Reshaping a minibinder against a bacterial copper(I)-binding protein

The target is a copper(I)-binding protein from Nitrospirillum amazonense, and the binder is a 65-residue miniprotein.

Target sequence: MIKRSMIMVAPLWLALAGTCWAQQAPAPTVTVTDAWSRPVPNTHIPGVVYMTVTATGDNRLTGISTPVAAHAGLHQSQGSDGVMTMRAVDGIDLPAGQPVKLGPAGYHVMLMGLTQPLVVGKTFPLTLDLAKDGPVTVTVTVRPMGTGSPPEHDHHQH

Starting binder: EELLVVRFRSERFDVEVTYPASALEADALTVGPSLLLYAEMNPEIEEEVFDYPPGIRVRIRRIHR

Predicted starting complex, target first:
Amino acid sequence: MIKRSMIMVAPLWLALAGTCWAQQAPAPTVTVTDAWSRPVPNTHIPGVVYMTVTATGDNRLTGISTPVAAHAGLHQSQGSDGVMTMRAVDGIDLPAGQPVKLGPAGYHVMLMGLTQPLVVGKTFPLTLDLAKDGPVTVTVTVRPMGTGSPPEHDHHQH
Amino acid sequence: EELLVVRFRSERFDVEVTYPASALEADALTVGPSLLLYAEMNPEIEEEVFDYPPGIRVRIRRIHR
Repeated sequence: MIKRSMIMVAPLWLALAGTCWAQQAPAPTVTVTDAWSRPVPNTHIPGVVYMTVTATGDNRLTGISTPVAAHAGLHQSQGSDGVMTMRAVDGIDLPAGQPVKLGPAGYHVMLMGLTQPLVVGKTFPLTLDLAKDGPVTVTVTVRPMGTGSPPEHDHHQH
Repeated sequence: EELLVVRFRSERFDVEVTYPASALEADALTVGPSLLLYAEMNPEIEEEVFDYPPGIRVRIRRIHR
């Protein structure tokens, strides 16, 4: 009668793979939506950028840069009696949780000394400098005239 | 076709944008900032007339005191 050998050797080689601490990316503190521009036929005409900016906490947009322009700046339009006027501003306040819409009748971005004409469908990076956070880079799209359900603007009135 | 006009003004320049009634007024408004800044960057302008974008007529005119 051969007695059974109990083999109690189970070396659990659970290699503890060193946990790679995947640091969660912090939640965005500034979100940009709907960043767009219009066609500009030559580099002598400044470009314009419109967007909506929302900050989770009180912040300030203090500067703009892009590789497609020599200079970029913040401006404000205001209208009275069917006439629009415009001035440069040092920054734009971003109240916590409030979407700030940049548009032709309010705040907007101006692009001076364009390196190339802006053509429909072109995209380019735009960097926002913020008072309370690191810079945020977004993609701007050049939109055709007549957004929505546009009539063709290629009318030859002869 | 009916033509409509929107104006942009600084101390030195009047920018008149003429567009067909079939175009969106919003399109004419969206190019105004570019046109006014263009005028201010070119202070020698007395008067310029051109199409920009296609189908929209621009007149830039210096304001005299």

The site is a strand surface rich in methionine and histidine, bordered by loops. In the starting model, the binder's helix lies across it, with P33 and L37 against a patch formed by target M86, H108, M110 and M112. Binder D27 makes a salt bridge with target R38, the binder's first strand pairs with the backbone of target M84, and its third strand lies near target P39 and M145.

All structures and binding effects here are predicted by computation, and none comes from an experiment. Each round makes one or more replacements in the parent, the best design up to that point, and is compared with it.

1. S22W brings a large predicted loss. Binder S22 sits in a loop with no lasting contact to the target, and the tryptophan variant cannot be placed on the target with confidence. The bulky ring may disturb the loop leading toward the helix, but there is no reliable structure to show it. The parent stays.

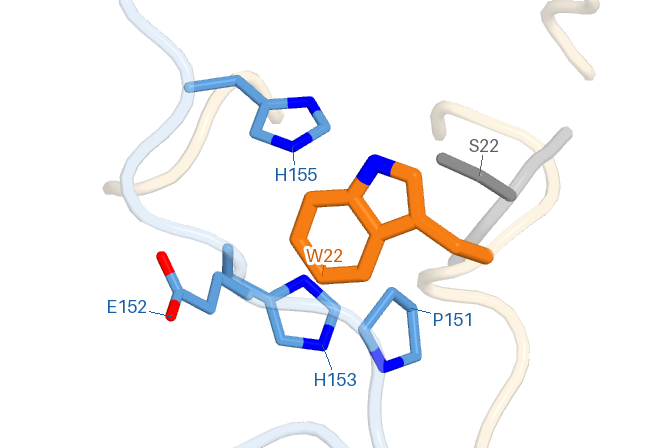
S22W, with the variant laid onto the parent's pose near target P151, E152, H153 and H155; in the close-ups the old side chain is gray, the new one orange and target residues blue. These views use one predicted model apiece and draw its polar contacts as dashes; only those that persist from model to model count as bonds in the text.

2. With E1H, computed binding goes down. Neither glutamate nor histidine at the binder's N-terminus keeps hold of the target. The replacement removes a negative charge, but the contacts offer no explanation for the result, and E1 is retained.

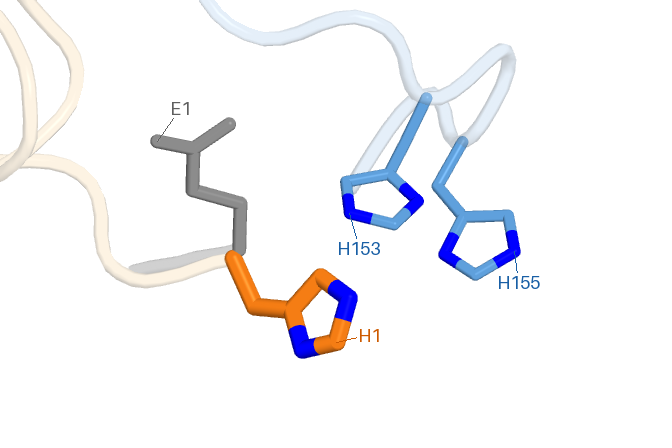
E1H, with the parent laid onto the variant's pose near target H153 and H155.

3. L29Y is inferior by the score. On the binder's helix, leucine only grazes target P104, whereas tyrosine lies against target M84, P104 and A105, and binder R7 gains a backbone hydrogen bond with target G82. However, binder T30 loses its contact with target W36 and its backbone hydrogen bond to target Y50, while binder P33 leaves P104. The ring's extra contact seems to come at its neighbors' expense, and the replacement is dropped.

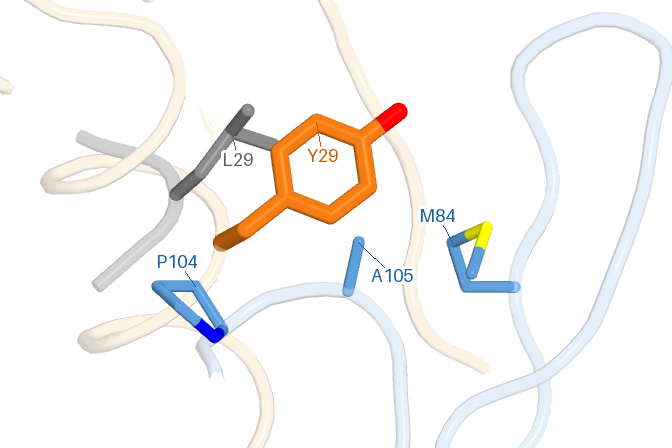
L29Y beside target M84, P104 and A105.

4. Y52F gives a predicted gain. The tyrosine, on the binder's third strand, hydrogen-bonds to the backbone of target P39 and rests on P39, V40 and P41. Phenylalanine, lacking the hydroxyl, only brushes target R38 and I45. Meanwhile binder T30 and S34 gain hydrogen bonds to R38, and T30 meets target P104, although D27 loses its salt bridge and T30 loses contacts with target W36 and Y50. Releasing the tyrosine's hold may let the helix settle more favorably. The Y52F design becomes the parent.

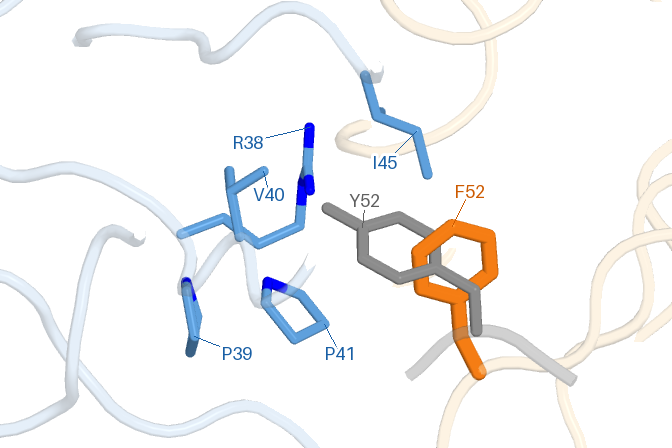
Y52F with target R38, P39, V40, P41 and I45.

5. After R7E/L29M, the modelled interaction gets weaker. Binder position 7 pairs with target G82 and M84 through its backbone, and those hydrogen bonds survive the charge reversal. Methionine at binder position 29 touches target P104 just as leucine does. These unchanged contacts do not account for the loss, which cannot be assigned to either replacement alone. Neither is kept.

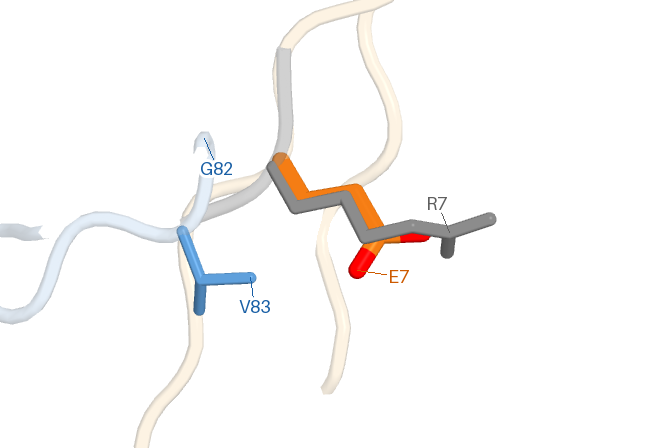
R7E next to target G82 and V83.

6. S34T reduces predicted binding. Serine on the binder's helix hydrogen-bonds to target R38 and to the backbone of target P46. Threonine keeps the bond to R38 but trades the other for packing against target P46, V48 and M110. Binder P33 also loses target M110, and binder L24 loses target G148. The added methyl group probably crowds a spot where a small hydroxyl side chain fits well, so serine stays.

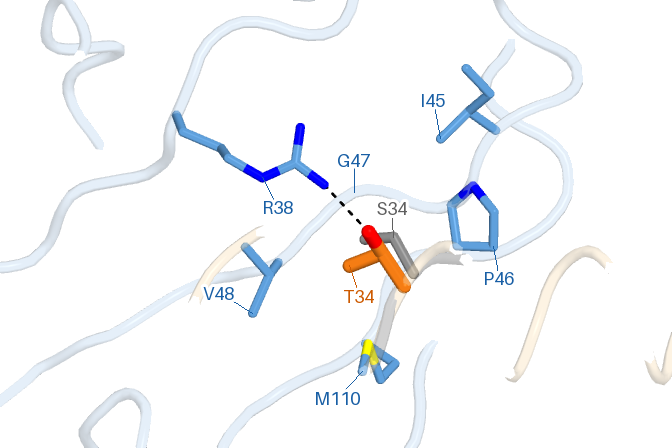
S34T among target R38, I45, P46, G47, V48 and M110.

7. Computed binding falls steeply with D27H/P33F. Histidine at binder position 27 keeps the hydrogen bond to the backbone of target G146 and lies against M145 and G146. Proline at position 33 rests on target M86, H108 and M110, while phenylalanine gives up M110 and reaches S77 and M84. Binder T30 shifts from target P104 and its hydrogen bonds with R38 toward target V48 and Y50. A large ring may pry at the helix, and losing an acid near R38 could also cost something, but the two effects are not separated. Both replacements are discarded.

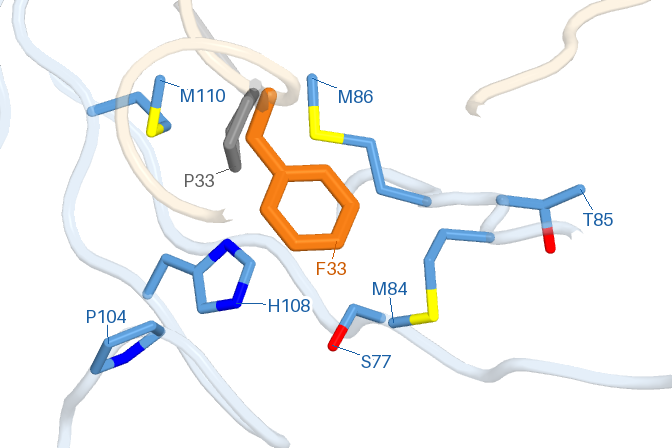
P33F with target S77, M84, T85, M86, P104, H108 and M110.

8. L37E is far inferior by the score. Glutamate touches the same target residues as the binder's leucine, P46, M110 and M112, but it puts a carboxylate against nonpolar side chains, which probably means shedding water with little in return. Binder L36 gains contact with target M86, but P33 loses target M110, and S34 exchanges its hydrogen bond to target P46 for simple packing. The parent is unchanged.

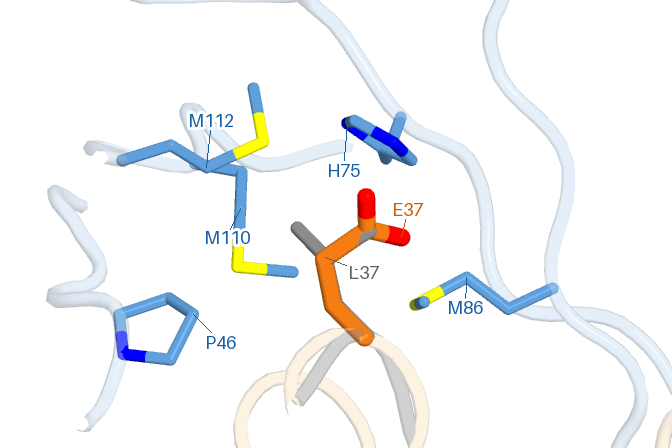
L37E facing target P46, H75, M86, M110 and M112.

9. M41K/F52I leaves predicted binding about where it was. Methionine on the binder's helix rests on target M112, a contact that lysine does not maintain. Isoleucine at binder position 52 meets target M145, where phenylalanine only skims R38 and I45. Binder L35 and Y38 gain target I45, while L37 loses target P46. The changes may offset each other or may each matter little, and neither is carried forward.

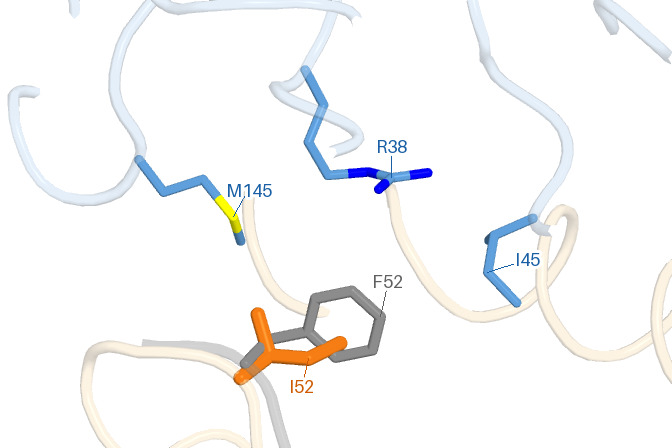
F52I with target R38, I45 and M145.

10. S34F/F50Q causes a large predicted loss. In the parent, binder S34 hydrogen-bonds to target R38 and P46, and binder F50, on the third strand, leans on target I45. The variant has no dependable modelled placement. Phenylalanine cannot make serine's side-chain hydrogen bonds, and its bulk is a plausible problem where even threonine was unfavorable. Losing the ring at position 50 may contribute too. The pair is set aside.

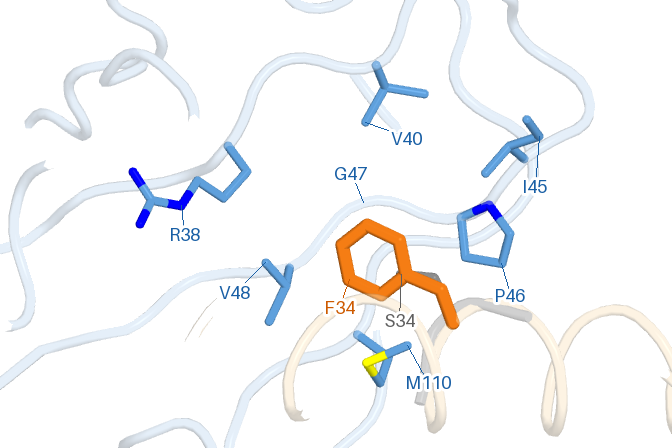
S34F with target R38, V40, I45, P46, G47, V48 and M110.

11. With A26H/P54A, computed binding is essentially unchanged. Histidine at binder position 26 makes only glancing contact with target P104, as alanine does. In the loop after the binder's third strand, alanine gives up the contact of P54 with target G146, while neighboring P53 picks up target M145 and binder Y38 gains target I45. These look like small exchanges at the rim of the interface, and the parent stands.

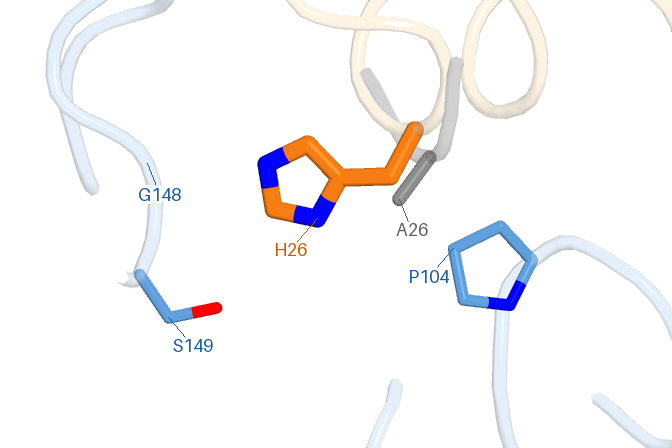
A26H near target P104, G148 and S149.

12. The modelled interaction gets much weaker with L37V. Valine still touches target P46, M110 and M112. Binder L36 gains target M86, but P33 loses target M110 and L24 loses target G148. Being nonpolar is evidently not enough here: valine is shorter than leucine and branches next to the backbone, so it probably fills the space less well and suits the helix less. It is not adopted.

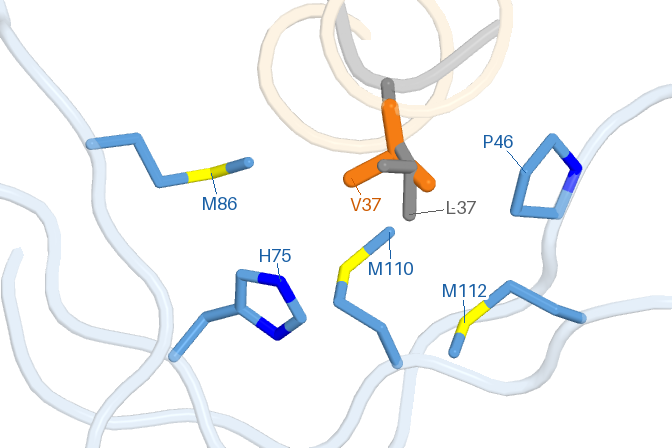
L37V facing target P46, H75, M86, M110 and M112.

13. L37M/P54H improves predicted binding. Methionine at binder position 37 keeps target P46, M110 and M112 and also reaches H75 and M86, as suits a long, flexible, nonpolar side chain. Histidine at position 54 keeps proline's contact with target G146, lies against target M145 and hydrogen-bonds to its backbone. Binder L35 and Y38 gain target I45, and P53 gains M145. Either replacement could be responsible, and both enter the new parent alongside Y52F.

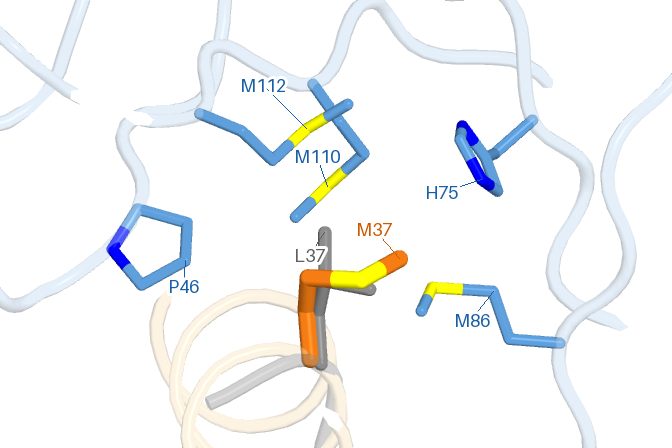
L37M facing target P46, H75, M86, M110 and M112.

14. M37E sends computed binding sharply down. The binder's glutamate holds on to target P46, M110 and M112 but loses H75 and M86. As in round 8, the likely cost is a charge pressed into a largely nonpolar patch. This shows the position's sensitivity in the new parent, though it does not measure methionine against leucine. M37 remains.

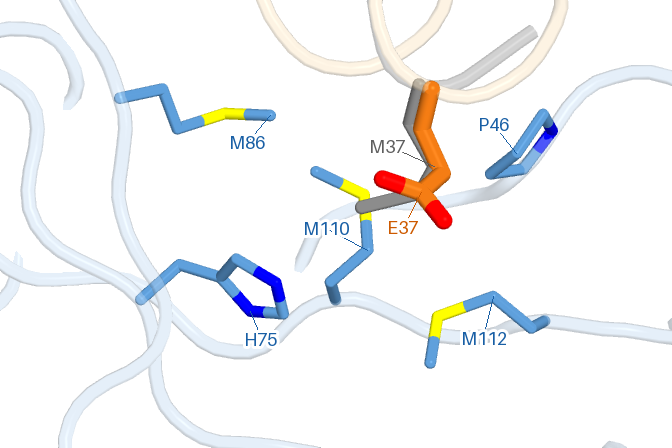
M37E facing target P46, H75, M86, M110 and M112.

15. P33A is superior by the score. The binder's proline sits against target M86, H108 and M110, while alanine touches these and S77 only lightly. Elsewhere, binder D27 regains its salt bridge with target R38, and A26 settles on target P104. Binder T30 gains target V48 while giving up P104 and its hydrogen bonds to R38. Alanine is small and restores a backbone NH, so it may let the helix sit more comfortably, a reading consistent with the poor showing of the pair containing P33F. The replacement joins the parent.

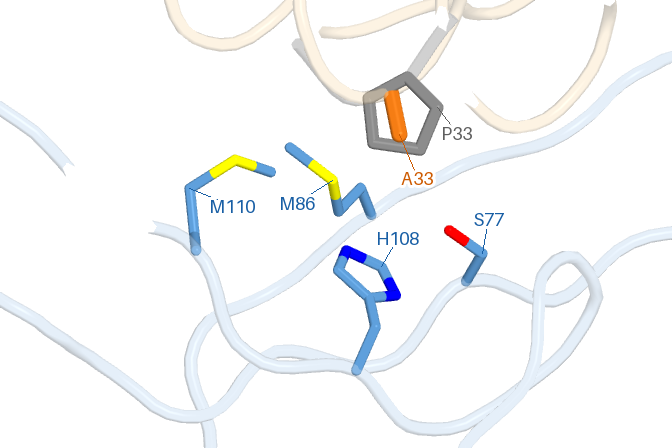
P33A with target S77, M86, H108 and M110.

16. L24M makes no appreciable difference to predicted binding. Leucine in this binder loop touches target G146, and methionine extends the contact to T147 and G148. That glycine-rich stretch is probably flexible and offers little nonpolar surface to bury. L24 is kept.

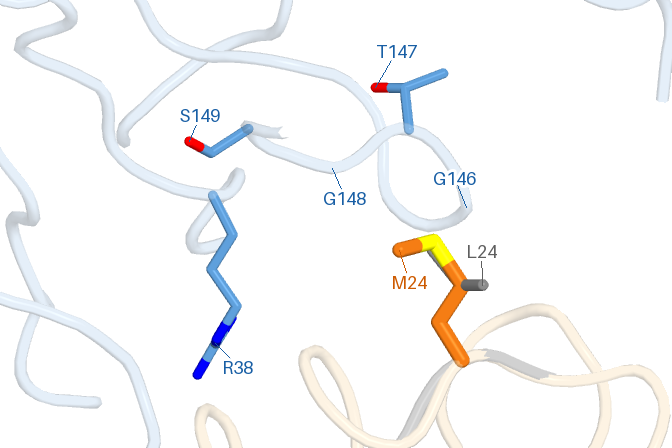
L24M near target R38, G146, T147, G148 and S149.

The best design overall is the parent from round 15, carrying P33A/L37M/Y52F/P54H. Its predicted binding is far better than that of the starting design, and its interface is modelled with confidence.

Final binder: EELLVVRFRSERFDVEVTYPASALEADALTVGASLLMYAEMNPEIEEEVFDFPHGIRVRIRRIHR

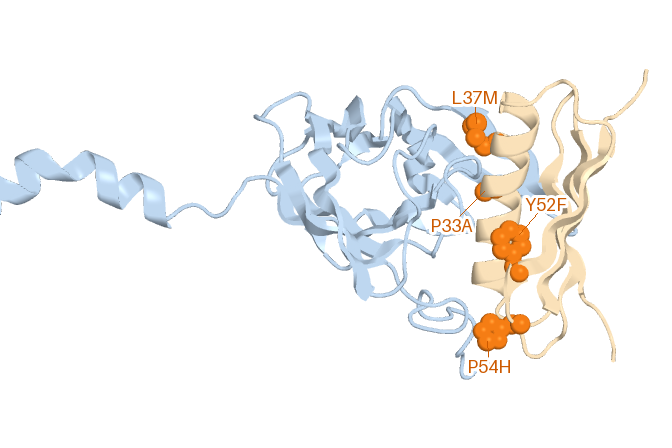
The final complex, with the target pale blue, the binder pale orange and side chains that differ from the start shown as orange spheres.

The predictions favor a helix seated closely on the target's methionine-rich face. Binder position 37 calls for a nonpolar side chain with reach, leucine or the methionine that spans target P46, H75, M86, M110 and M112. Glutamate and the shorter valine both bring large predicted losses there. Nearby, small residues are preferred: alanine at position 33, and serine at 34 to hydrogen-bond with the backbone of target P46.

Around this center, the best model has binder D27 paired with target R38, T30 hydrogen-bonded to target Y50, and L29 lying on target M84, P104 and A105. Binder R7 and R9 pair through their backbones with the target strand edge at G82 and M84. On the other flank, the predictions prefer phenylalanine to tyrosine at binder position 52, and histidine at 54 is part of a favorable pair, with both positions meeting target M145.

The changes to avoid, by these predictions, are added bulk at binder positions 33 and 34, tyrosine at 29 and tryptophan at loop position 22. Extra contact alone is a poor guide, since touching more of the target at position 24 brings no computed gain, while lighter contact at positions 33 and 52 accompanies one.